# Editing a nanobody against a bacterial sulfur carrier protein

The target is the sulfur carrier subunit of bacterial molybdopterin synthase, which supplies sulfur for making the molybdenum cofactor. The nanobody is modelled against a site built from loops, where charged side chains, many of them arginines, lie among leucines and aromatic rings.

Target sequence: MTVTVRVPAALRALAGGRSELAAPAGRLRDVLDAVGRESPALLERVVDAGALRRHVNVFVNDEDVRFRELLDTPVRDGDRVTIVPAIGGGW

Starting nanobody: QVQLVESGGGVVQAGGSLRLSCAASGSTSSIQRMAWYRQAPGNVRRLVAAINTGTGSTNYEDSVRGRFTISRDNAENTVSLQMNSLKPEDTAIYYCNVLLLDRVRNTYYNSWGQGTQVTVSS

Predicted starting complex, target first:
């Protein structure tokens, strides 16, 4: 597992208190699915039926995936995925 | 559902200008952001310019800042990209894109145009 998934403080209870989770490289949806096998409640806060939910933002390294390919964004070995609570309306 | 119709691509000499246009129709109130992306051969599709439909804020790829201008017309269903001082490096297929909010599911998705070729010759 070579991808680091950073969990914001507001959601850490859904990840057993962990601030970082590990996942294998792949598309962002595959990374999040791997995280969801260990922390399903966290996945449910990020994704609904294969689509990114509006109240979180997800970054691959420093790039907001809304400016990339959303859940199809490639995530490589050594990349960081950061989950950030979104406060509506902006980017 | 939103449909996008692009126009304005073509062949131009280095230093020249082109204006791309993209007309959106359908459920356009769901549009959160309008954008232009480009894809050169052998490369991933990358953002060129974006405009937030709520605030009017714009964002540009560094290599086009100062040369390209994204704008939205008063009807708010058309986005344009004015491309000045074109370079051979700007040769790519240019895609209109909108970021949409599904208000029933509260999720995001993209809709893409078919693409228009821009070729800049020396």
């Amino acid at each position: 597992m070579t991808v680091t998934v950073r969990v914001p403080a507001a959601l850490r209870a859904l990840a057993g208190g962990r601030s970082e989770l590990a996942a294998p490289a792949g598309r962002l949806r595959d990374v999040l699915d791997a995280v969801g096998r260990e922390s399903p409640a966290l996945l449910e806060r990020v994704v609904d039926a294969g689509a990114l939910r509006r109240h979180v933002n997800v970054f691959v390294n420093d790039e907001d995936v809304r400016f990339r390919e959303l859940l199809d964004t490639p995530v490589r070995d050594g990349d960081r995925v950061t989950i950030v609570p979104a406060i509506g309306g902006g980017w | 559902q939103v449909q996008l119709v692009e126009s304005g691509g073509g062949v131009v000499q280095a230093g020249g200008s082109l204006r791309l246009s993209c007309a959106a129709s359908g459920s356009t109130s769901s549009i959160q952001r309008m954008a232009w992306y480009r894809q050169a051969p052998g490369n991933v599709r990358r953002l060129v310019a974006a405009i937030n439909t709520g605030t009017g804020s714009t964002n540009y790829e560094d290599s086009v800042r100062g040369r390209f201008t994204i704008s939205r017309d008063n009807a708010e269903n058309t986005v344009s990209l004015q491309m000045n001082s074109l370079k051979p490096e700007d040769t790519a297929i240019y895609y209109c894109n909108v970021l949409l909010l599904d208000r029933v599911r509260n999720t995001y998705y993209n809709s893409w145009g078919q693409g228009t070729q821009v070729t800049v010759s020396s």

Residues are numbered sequentially along each chain, without an antibody numbering scheme. At the start, the binder's third complementarity-determining loop (CDR3) runs along the target from Asp48 to Arg54 and also reaches Arg66 and Leu70. CDR1 and the framework meet target Phe67, while CDR2 lies against target Trp91.

All structures and binding changes here are computed, not measured, and reflect how a structure prediction model rates each variant's interface. Each mutant is made from the incumbent, the best design so far, and compared with it.

## 1. N110F

Binder Asn110, in CDR3, rests against target Leu70. With phenylalanine in its place, the mutant is predicted to bind more tightly and becomes the incumbent. The ring touches both Glu69 and Leu70 of the target, probably covering this patch better than a small amide can. Binder Tyr37 also gains a hydrogen bond to the backbone of target Arg68, although binder Arg46 now lies near that residue's like charge.

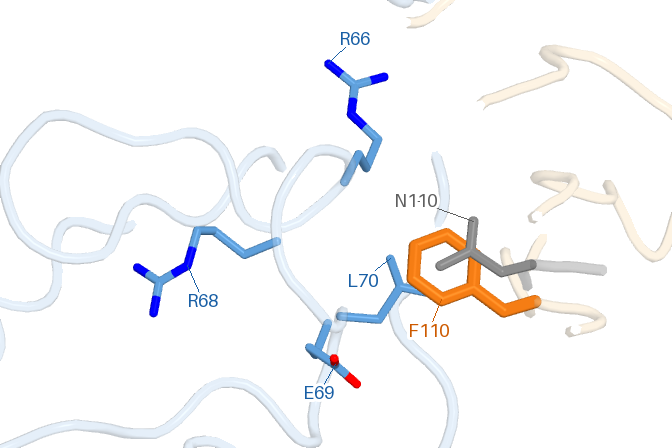
N110F beside target Arg66, Arg68, Glu69 and Leu70, with the old side chain gray, the new one orange and target residues blue. Throughout, dashed lines are the polar contacts of just the one model drawn; the discussion ignores those that don't recur across predictions.

## 2. N52R

Binder Asn52, a CDR2 residue lying against target Trp91, becomes arginine. Predicted binding is essentially unchanged, and the incumbent stays. Arginine meets the same tryptophan, so its extra length and charge appear to add little.

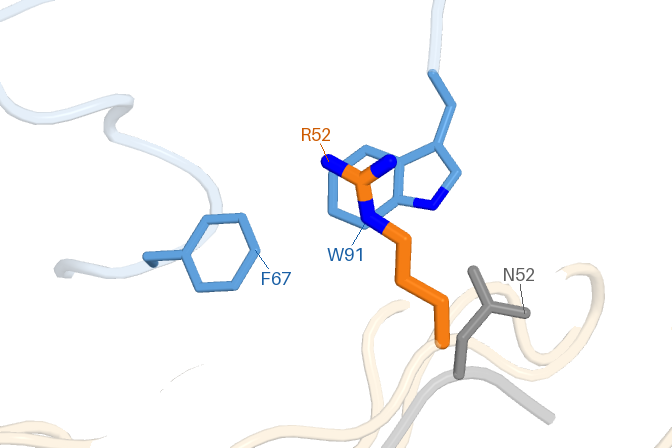
N52R with target Phe67 and Trp91.

## 3. G54R

Gly54 in the binder's CDR2 has no consistent contact with the target. The arginine mutant comes out behind in the prediction and is dropped. Its side chain only grazes target Trp91, and the contacts offer no clear reason for the loss.

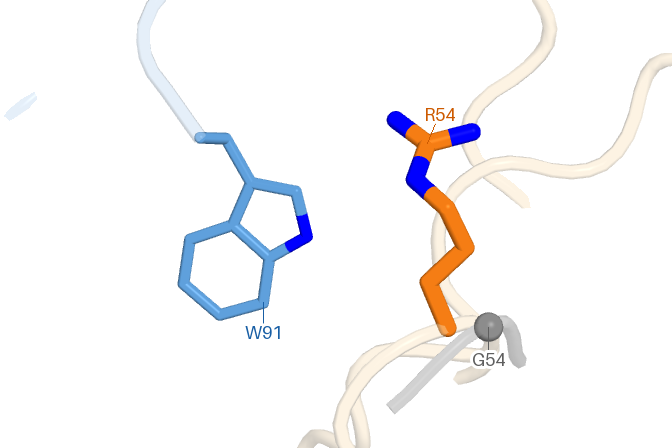
G54R with target Trp91.

## 4. Q32H/S57G/N106Y

Binder Gln32 has no steady partner, Ser57 brushes target Trp91, and Asn106 lies against target Arg54, sharing a backbone hydrogen bond with it. Together the edits are predicted to destabilize the complex severely. Tyr106 keeps the backbone bond but leans on target His55 instead, while His32 and Gly57 only skim Trp91. A bulky ring may fit poorly at 106, or glycine may loosen CDR2; this mutant cannot separate the possibilities.

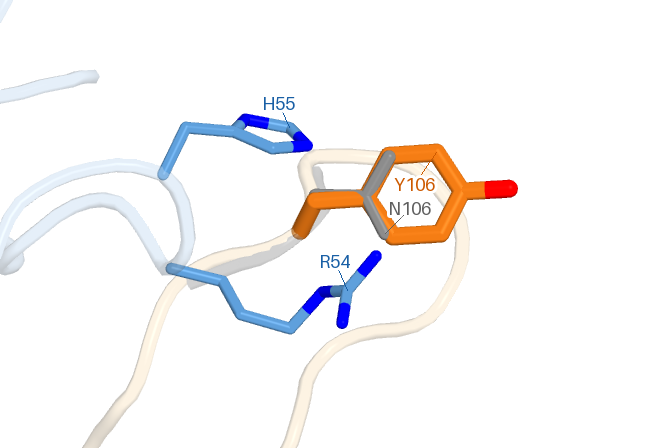
N106Y with target Arg54 and His55.

## 5. G54R/R103P/F110M

Neither Gly54 nor Arg103 of the binder touches the target consistently, whereas Phe110 covers target Glu69 and Leu70. This mutant comes out ahead in the prediction, and all three edits pass into the incumbent.

Met110 retains both partners and adds target Arg66, while binder Arg54 and Pro103 make no lasting contact. Flexible methionine may follow the surface better than a ring, and proline may stiffen CDR3, but neither edit is isolated. G54R was unfavorable alone, so it may simply be a passenger.

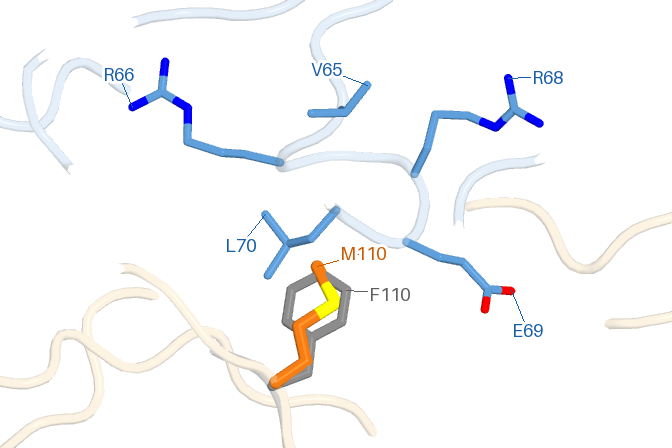
F110M among target Val65, Arg66, Arg68, Glu69 and Leu70.

## 6. N52Y/N59G/T107I

In the incumbent, binder Asn52 and Asn59 both touch target Trp91, with Asn52 hydrogen bonding to its backbone. Binder Thr107 sits against target Ala51, Leu52 and Arg53. The mutant is predicted to bind far more weakly. Tyr52 loses the hydrogen bond, Gly59 leaves Trp91, and Ile107 no longer meets Arg53. Weakening two separate patches at once plausibly explains the size of the drop.

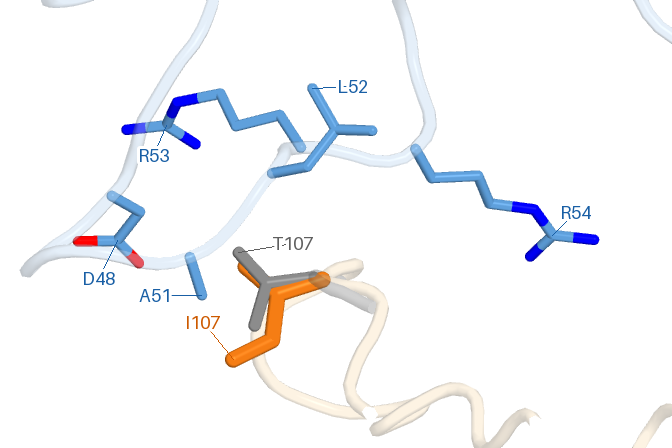
T107I with target Ala51, Leu52 and Arg53.

## 7. R33S/L99I/L101F

Binder Arg33, in CDR1, hydrogen bonds to the backbone of target Arg66 and touches Trp91. In CDR3, Leu99 contacts target Arg66 and Leu70, and Leu101 contacts target Arg54. The prediction puts this mutant far behind, and in a different pose. Ser33 bonds to target Arg66 and touches Phe67, Ile99 meets target Asn57, Phe59 and Arg66, and Phe101 has no steady partner. The original residues, as a group, probably help set the binder's orientation.

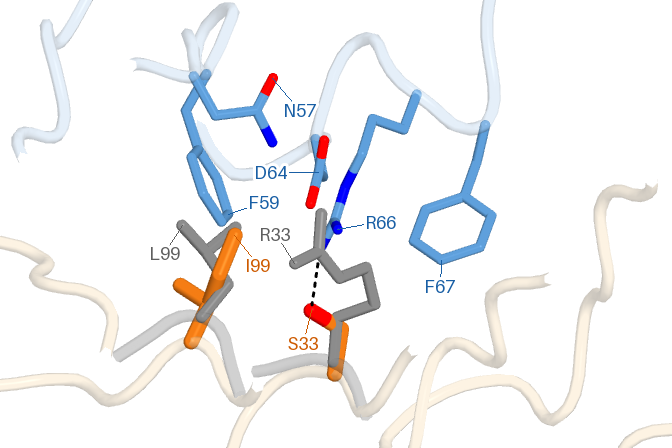
L99I and R33S in superimposed binders, with target Asn57, Phe59, Arg66 and Phe67.

## 8. T58I/L99Y/R105N

Binder Thr58 has no regular contact, Leu99 lies on target Arg66 and Leu70, and Arg105 forms a salt bridge with target Asp48 while touching Ala49. The edits are predicted to destabilize the complex greatly. The model cannot place the mutant reliably, so new contacts cannot be read. Crowding at 99 and lost charge at 105 are both reasonable suspects.

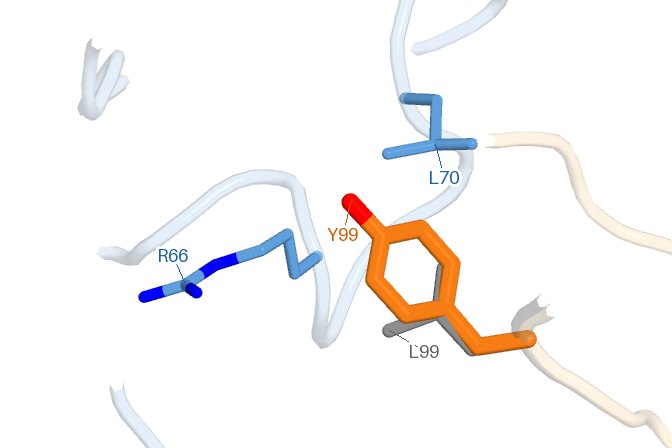
L99Y overlaid on the incumbent's pose, with target Arg66 and Leu70.

## 9. R33A

This edit shortens binder Arg33, which bonds to the backbone of target Arg66 and rests on Trp91. Predicted binding is much weaker. Ala33 still touches Trp91, but the hydrogen bond is gone. Framework contacts rearrange too: some form with target Phe67, while binder Arg46 loses its salt bridge to target Glu63. The long arginine likely acts as an anchor that also positions the framework.

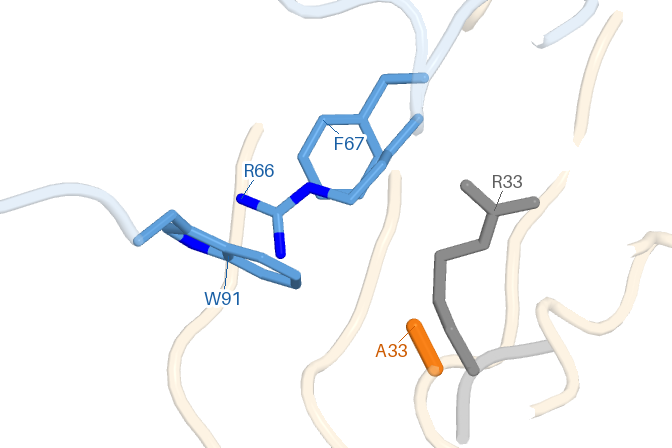
R33A with target Arg66, Phe67 and Trp91.

## 10. T107A

Alanine replaces binder Thr107, the neighbor of target Ala51, Leu52 and Arg53. The mutant is predicted to bind more weakly. Ala107 reaches only Ala51, and binder Tyr108 loses its hydrogen bond to target Arg66. A methyl group seems too small to hold this stretch of CDR3 snugly against the target loop.

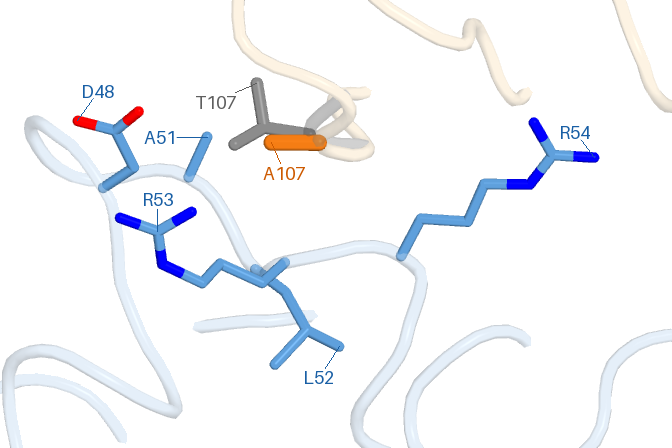
T107A beside target Ala51, Leu52 and Arg53.

## 11. N59D

Binder Asn59, which lies against target Trp91, becomes aspartate, similar in shape but negatively charged. The edit is predicted to destabilize the complex. Asp59 gives up Trp91 and only brushes target Phe67. A carboxylate is costlier to remove from water than an amide, which may make it a poor neighbor for these rings.

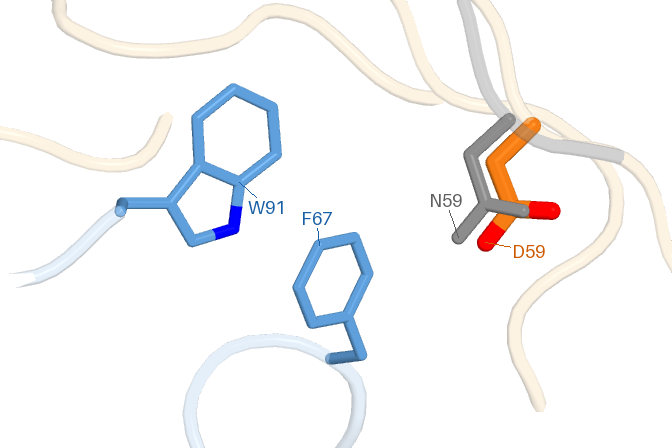
N59D with target Phe67 and Trp91.

## 12. Y109F

Binder Tyr109 makes only glancing contact with target Leu70. Removing its hydroxyl leaves the prediction about level, so the incumbent is retained. Phe109 sits just as lightly on Leu70, suggesting that the hydroxyl contributes little.

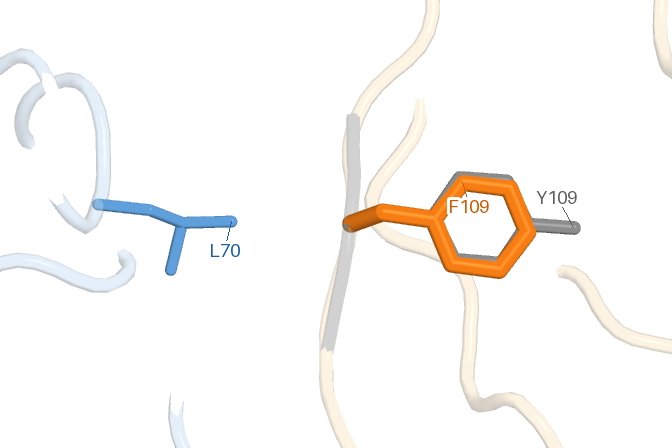
Y109F with target Leu70.

## 13. I51V/R105Y/T107I

Binder Ile51 grazes target Trp91, Arg105 pairs with target Asp48 and touches Ala49, and Thr107 spans target Ala51 to Arg53. The mutant falls far behind in the prediction. Val51 still grazes Trp91, but Tyr105 loses the salt bridge and Ile107 again misses Arg53. The CDR3 edits look the likelier causes, since each trades away a polar group and a contact, though their shares are unknown.

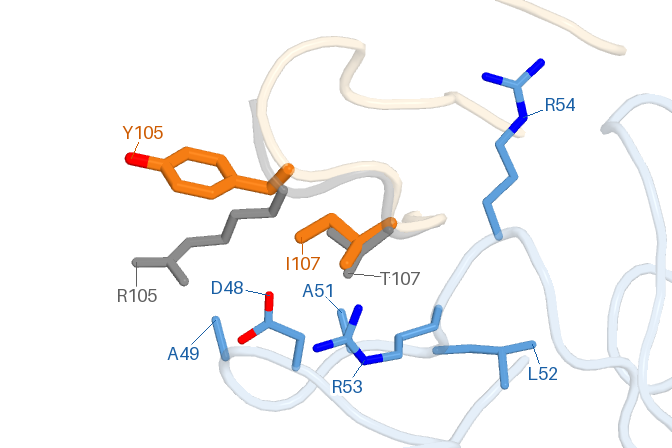
T107I and R105Y with target Asp48, Ala49, Ala51, Leu52 and Arg53.

## 14. L99I

Binder Leu99, seated on target Arg66 and Leu70, is exchanged for its isomer. The resulting mutant is predicted to bind far more weakly. Ile99 keeps both partners and adds target Trp91, and CDR3 gains other contacts, but binder Arg45 loses its salt bridge to target Glu69.

These changes do not readily explain so large a drop. Isoleucine branches closer to the backbone and may shift how the binder sits. Gaining contacts, in any case, does not guarantee a better prediction.

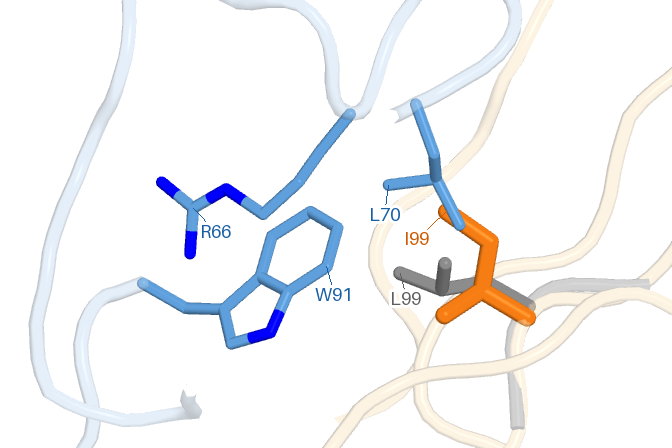
L99I with target Arg66, Leu70 and Trp91.

## 15. N52R/R54A/N106D

Binder Asn52 touches target Trp91 and bonds to its backbone, binder Arg54 has no steady partner, and binder Asn106 pairs backbone to backbone with the target's Arg54. The prediction shows no real change, and the edits are not kept. Arg52 preserves both Trp91 interactions, and Ala54 stays clear. Asp106 adds a salt bridge to target Arg54 and a hydrogen bond to His55. The cost of burying charge, or binder Ala50's lost contact with Trp91, may offset these gains.

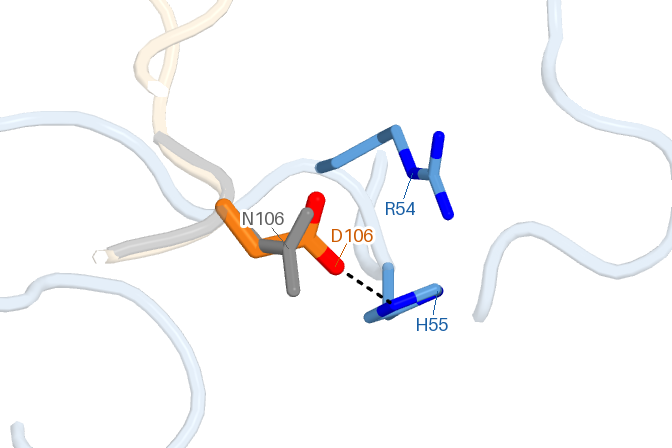
N106D with target Arg54 and His55.

## 16. N52Y/R105V/M110L

Here the edits fall on binder Asn52, bonded to target Trp91; Arg105, paired with target Asp48; and Met110, lying across target Arg66, Glu69 and Leu70. They are predicted to destabilize the complex sharply. Tyr52 moves to target Phe67, Val105 scarcely reaches Asp48, and Leu110 loses Arg66. Every edited position surrenders an interaction, so the loss may be shared.

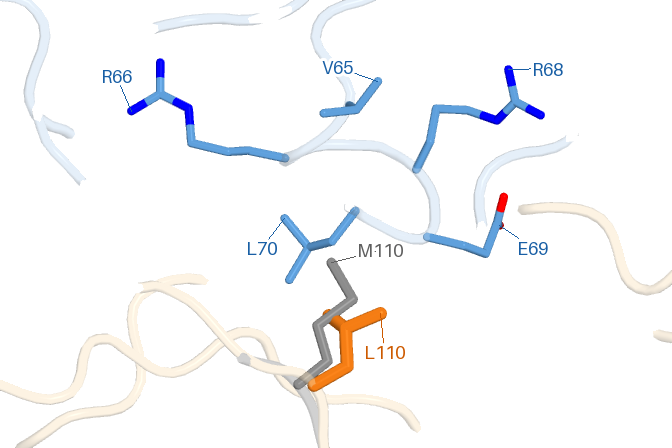
M110L with target Arg66, Glu69 and Leu70.

## 17. L101F/V104Y/M110N

Binder Leu101 leans on target Arg54, Val104 has no consistent contact, and Met110 covers target Arg66, Glu69 and Leu70. Much weaker binding is predicted, and no dependable arrangement of the complex emerges. Returning to asparagine at 110 probably forfeits nonpolar contact, and L101F also appeared in mutant 7, but no single edit can be blamed.

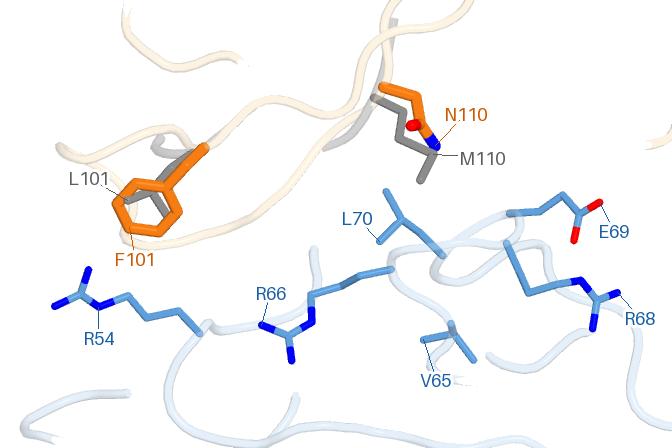
M110N and L101F with target Arg54, Arg66, Glu69 and Leu70.

## 18. R33Y/R105N/Y108L

Binder Arg33 bonds to the backbone of target Arg66, and Arg105 pairs with target Asp48. Binder Tyr108 shares a backbone hydrogen bond with target Leu52, lies against Arg54, Arg66 and Leu70, and hydrogen bonds to Arg66. This mutant comes out far behind in the prediction, with its placement too uncertain to interpret. Removing several polar anchors together may leave too little to define the pose.

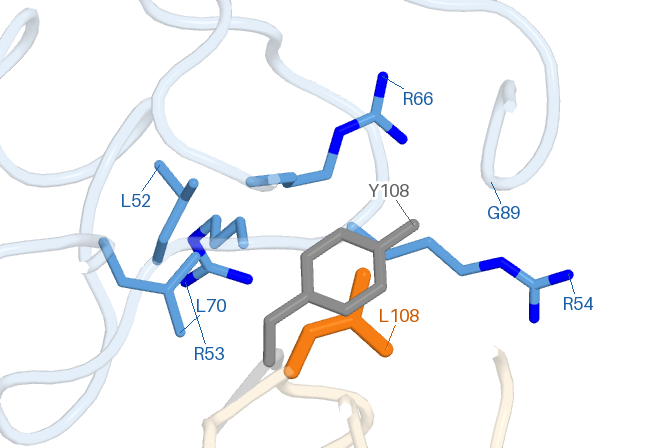
Y108L overlaid on the incumbent's pose, with target Leu52, Arg54, Arg66 and Leu70.

## 19. A50L/L101I/Y109F

Binder Ala50 touches target Trp91, Leu101 touches target Arg54, and Tyr109 skims target Leu70. The mutant is predicted to bind more weakly, leaving the incumbent in place. Leu50 meets target Phe67 instead of Trp91, while Ile101 and Phe109 keep their partners. Since Y109F alone was neutral, the extra bulk at 50 or the altered branching at 101 is the more likely cause.

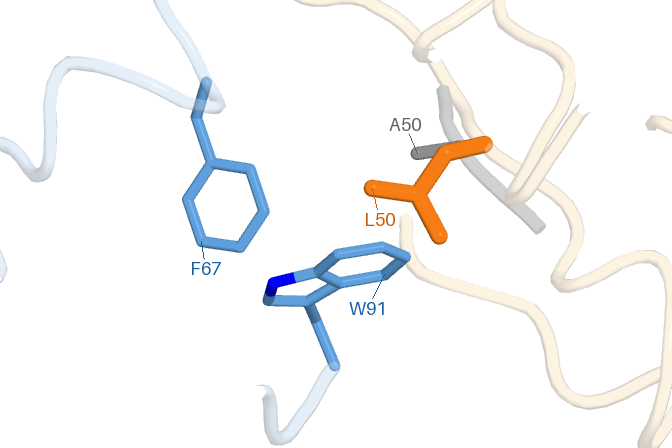
A50L with target Phe67 and Trp91.

## The final design and what this target wants

The best design overall is mutant 5, which differs from the start by G54R/R103P/N110M. It is predicted to bind far more tightly than the starting nanobody, and its interface is modelled with confidence.

Final sequence: QVQLVESGGGVVQAGGSLRLSCAASGSTSSIQRMAWYRQAPGNVRRLVAAINTRTGSTNYEDSVRGRFTISRDNAENTVSLQMNSLKPEDTAIYYCNVLLLDPVRNTYYMSWGQGTQVTVSS

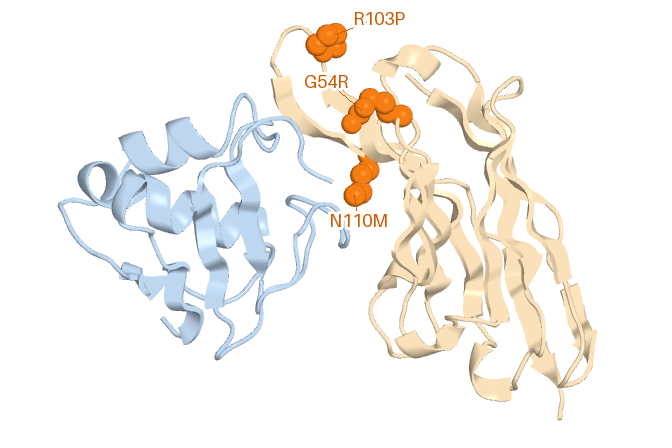
The final complex, with the target pale blue, the binder pale orange and side chains that differ from the start as orange spheres.

The predictions favor a sizeable nonpolar side chain at binder position 110, over target Glu69 and Leu70. Phenylalanine improves on asparagine by itself, and methionine, which also reaches target Arg66, belongs to the best combination. Single edits further support a long hydrogen bond donor, arginine, at 33; the particular shape of leucine at 99; threonine at 107 against the target's Ala51 to Arg53 loop; and neutral asparagine at 59 beside target Trp91.

The evidence for binder Arg105 opposite target Asp48, Tyr108 among the target's arginines, Leu101 and a small Ala50 comes only from combined edits, but it favors keeping them. The framework also takes part, with Tyr37 and Leu47 on target Phe67, and Arg45 and Arg46 forming salt bridges to target Glu69 and Glu63, respectively, although no mutant tests these residues.

There is some latitude for arginine at binder position 52, phenylalanine at 109 and, in one combination, aspartate at 106, none with a predicted gain. The predictions argue against trimming 33 or 107 to alanine, placing a negative charge at 59, or treating isoleucine as equivalent to leucine at 99. Combinations that remove the charge at 105, or put tyrosine at 52 or isoleucine at 107, are also consistently disfavored.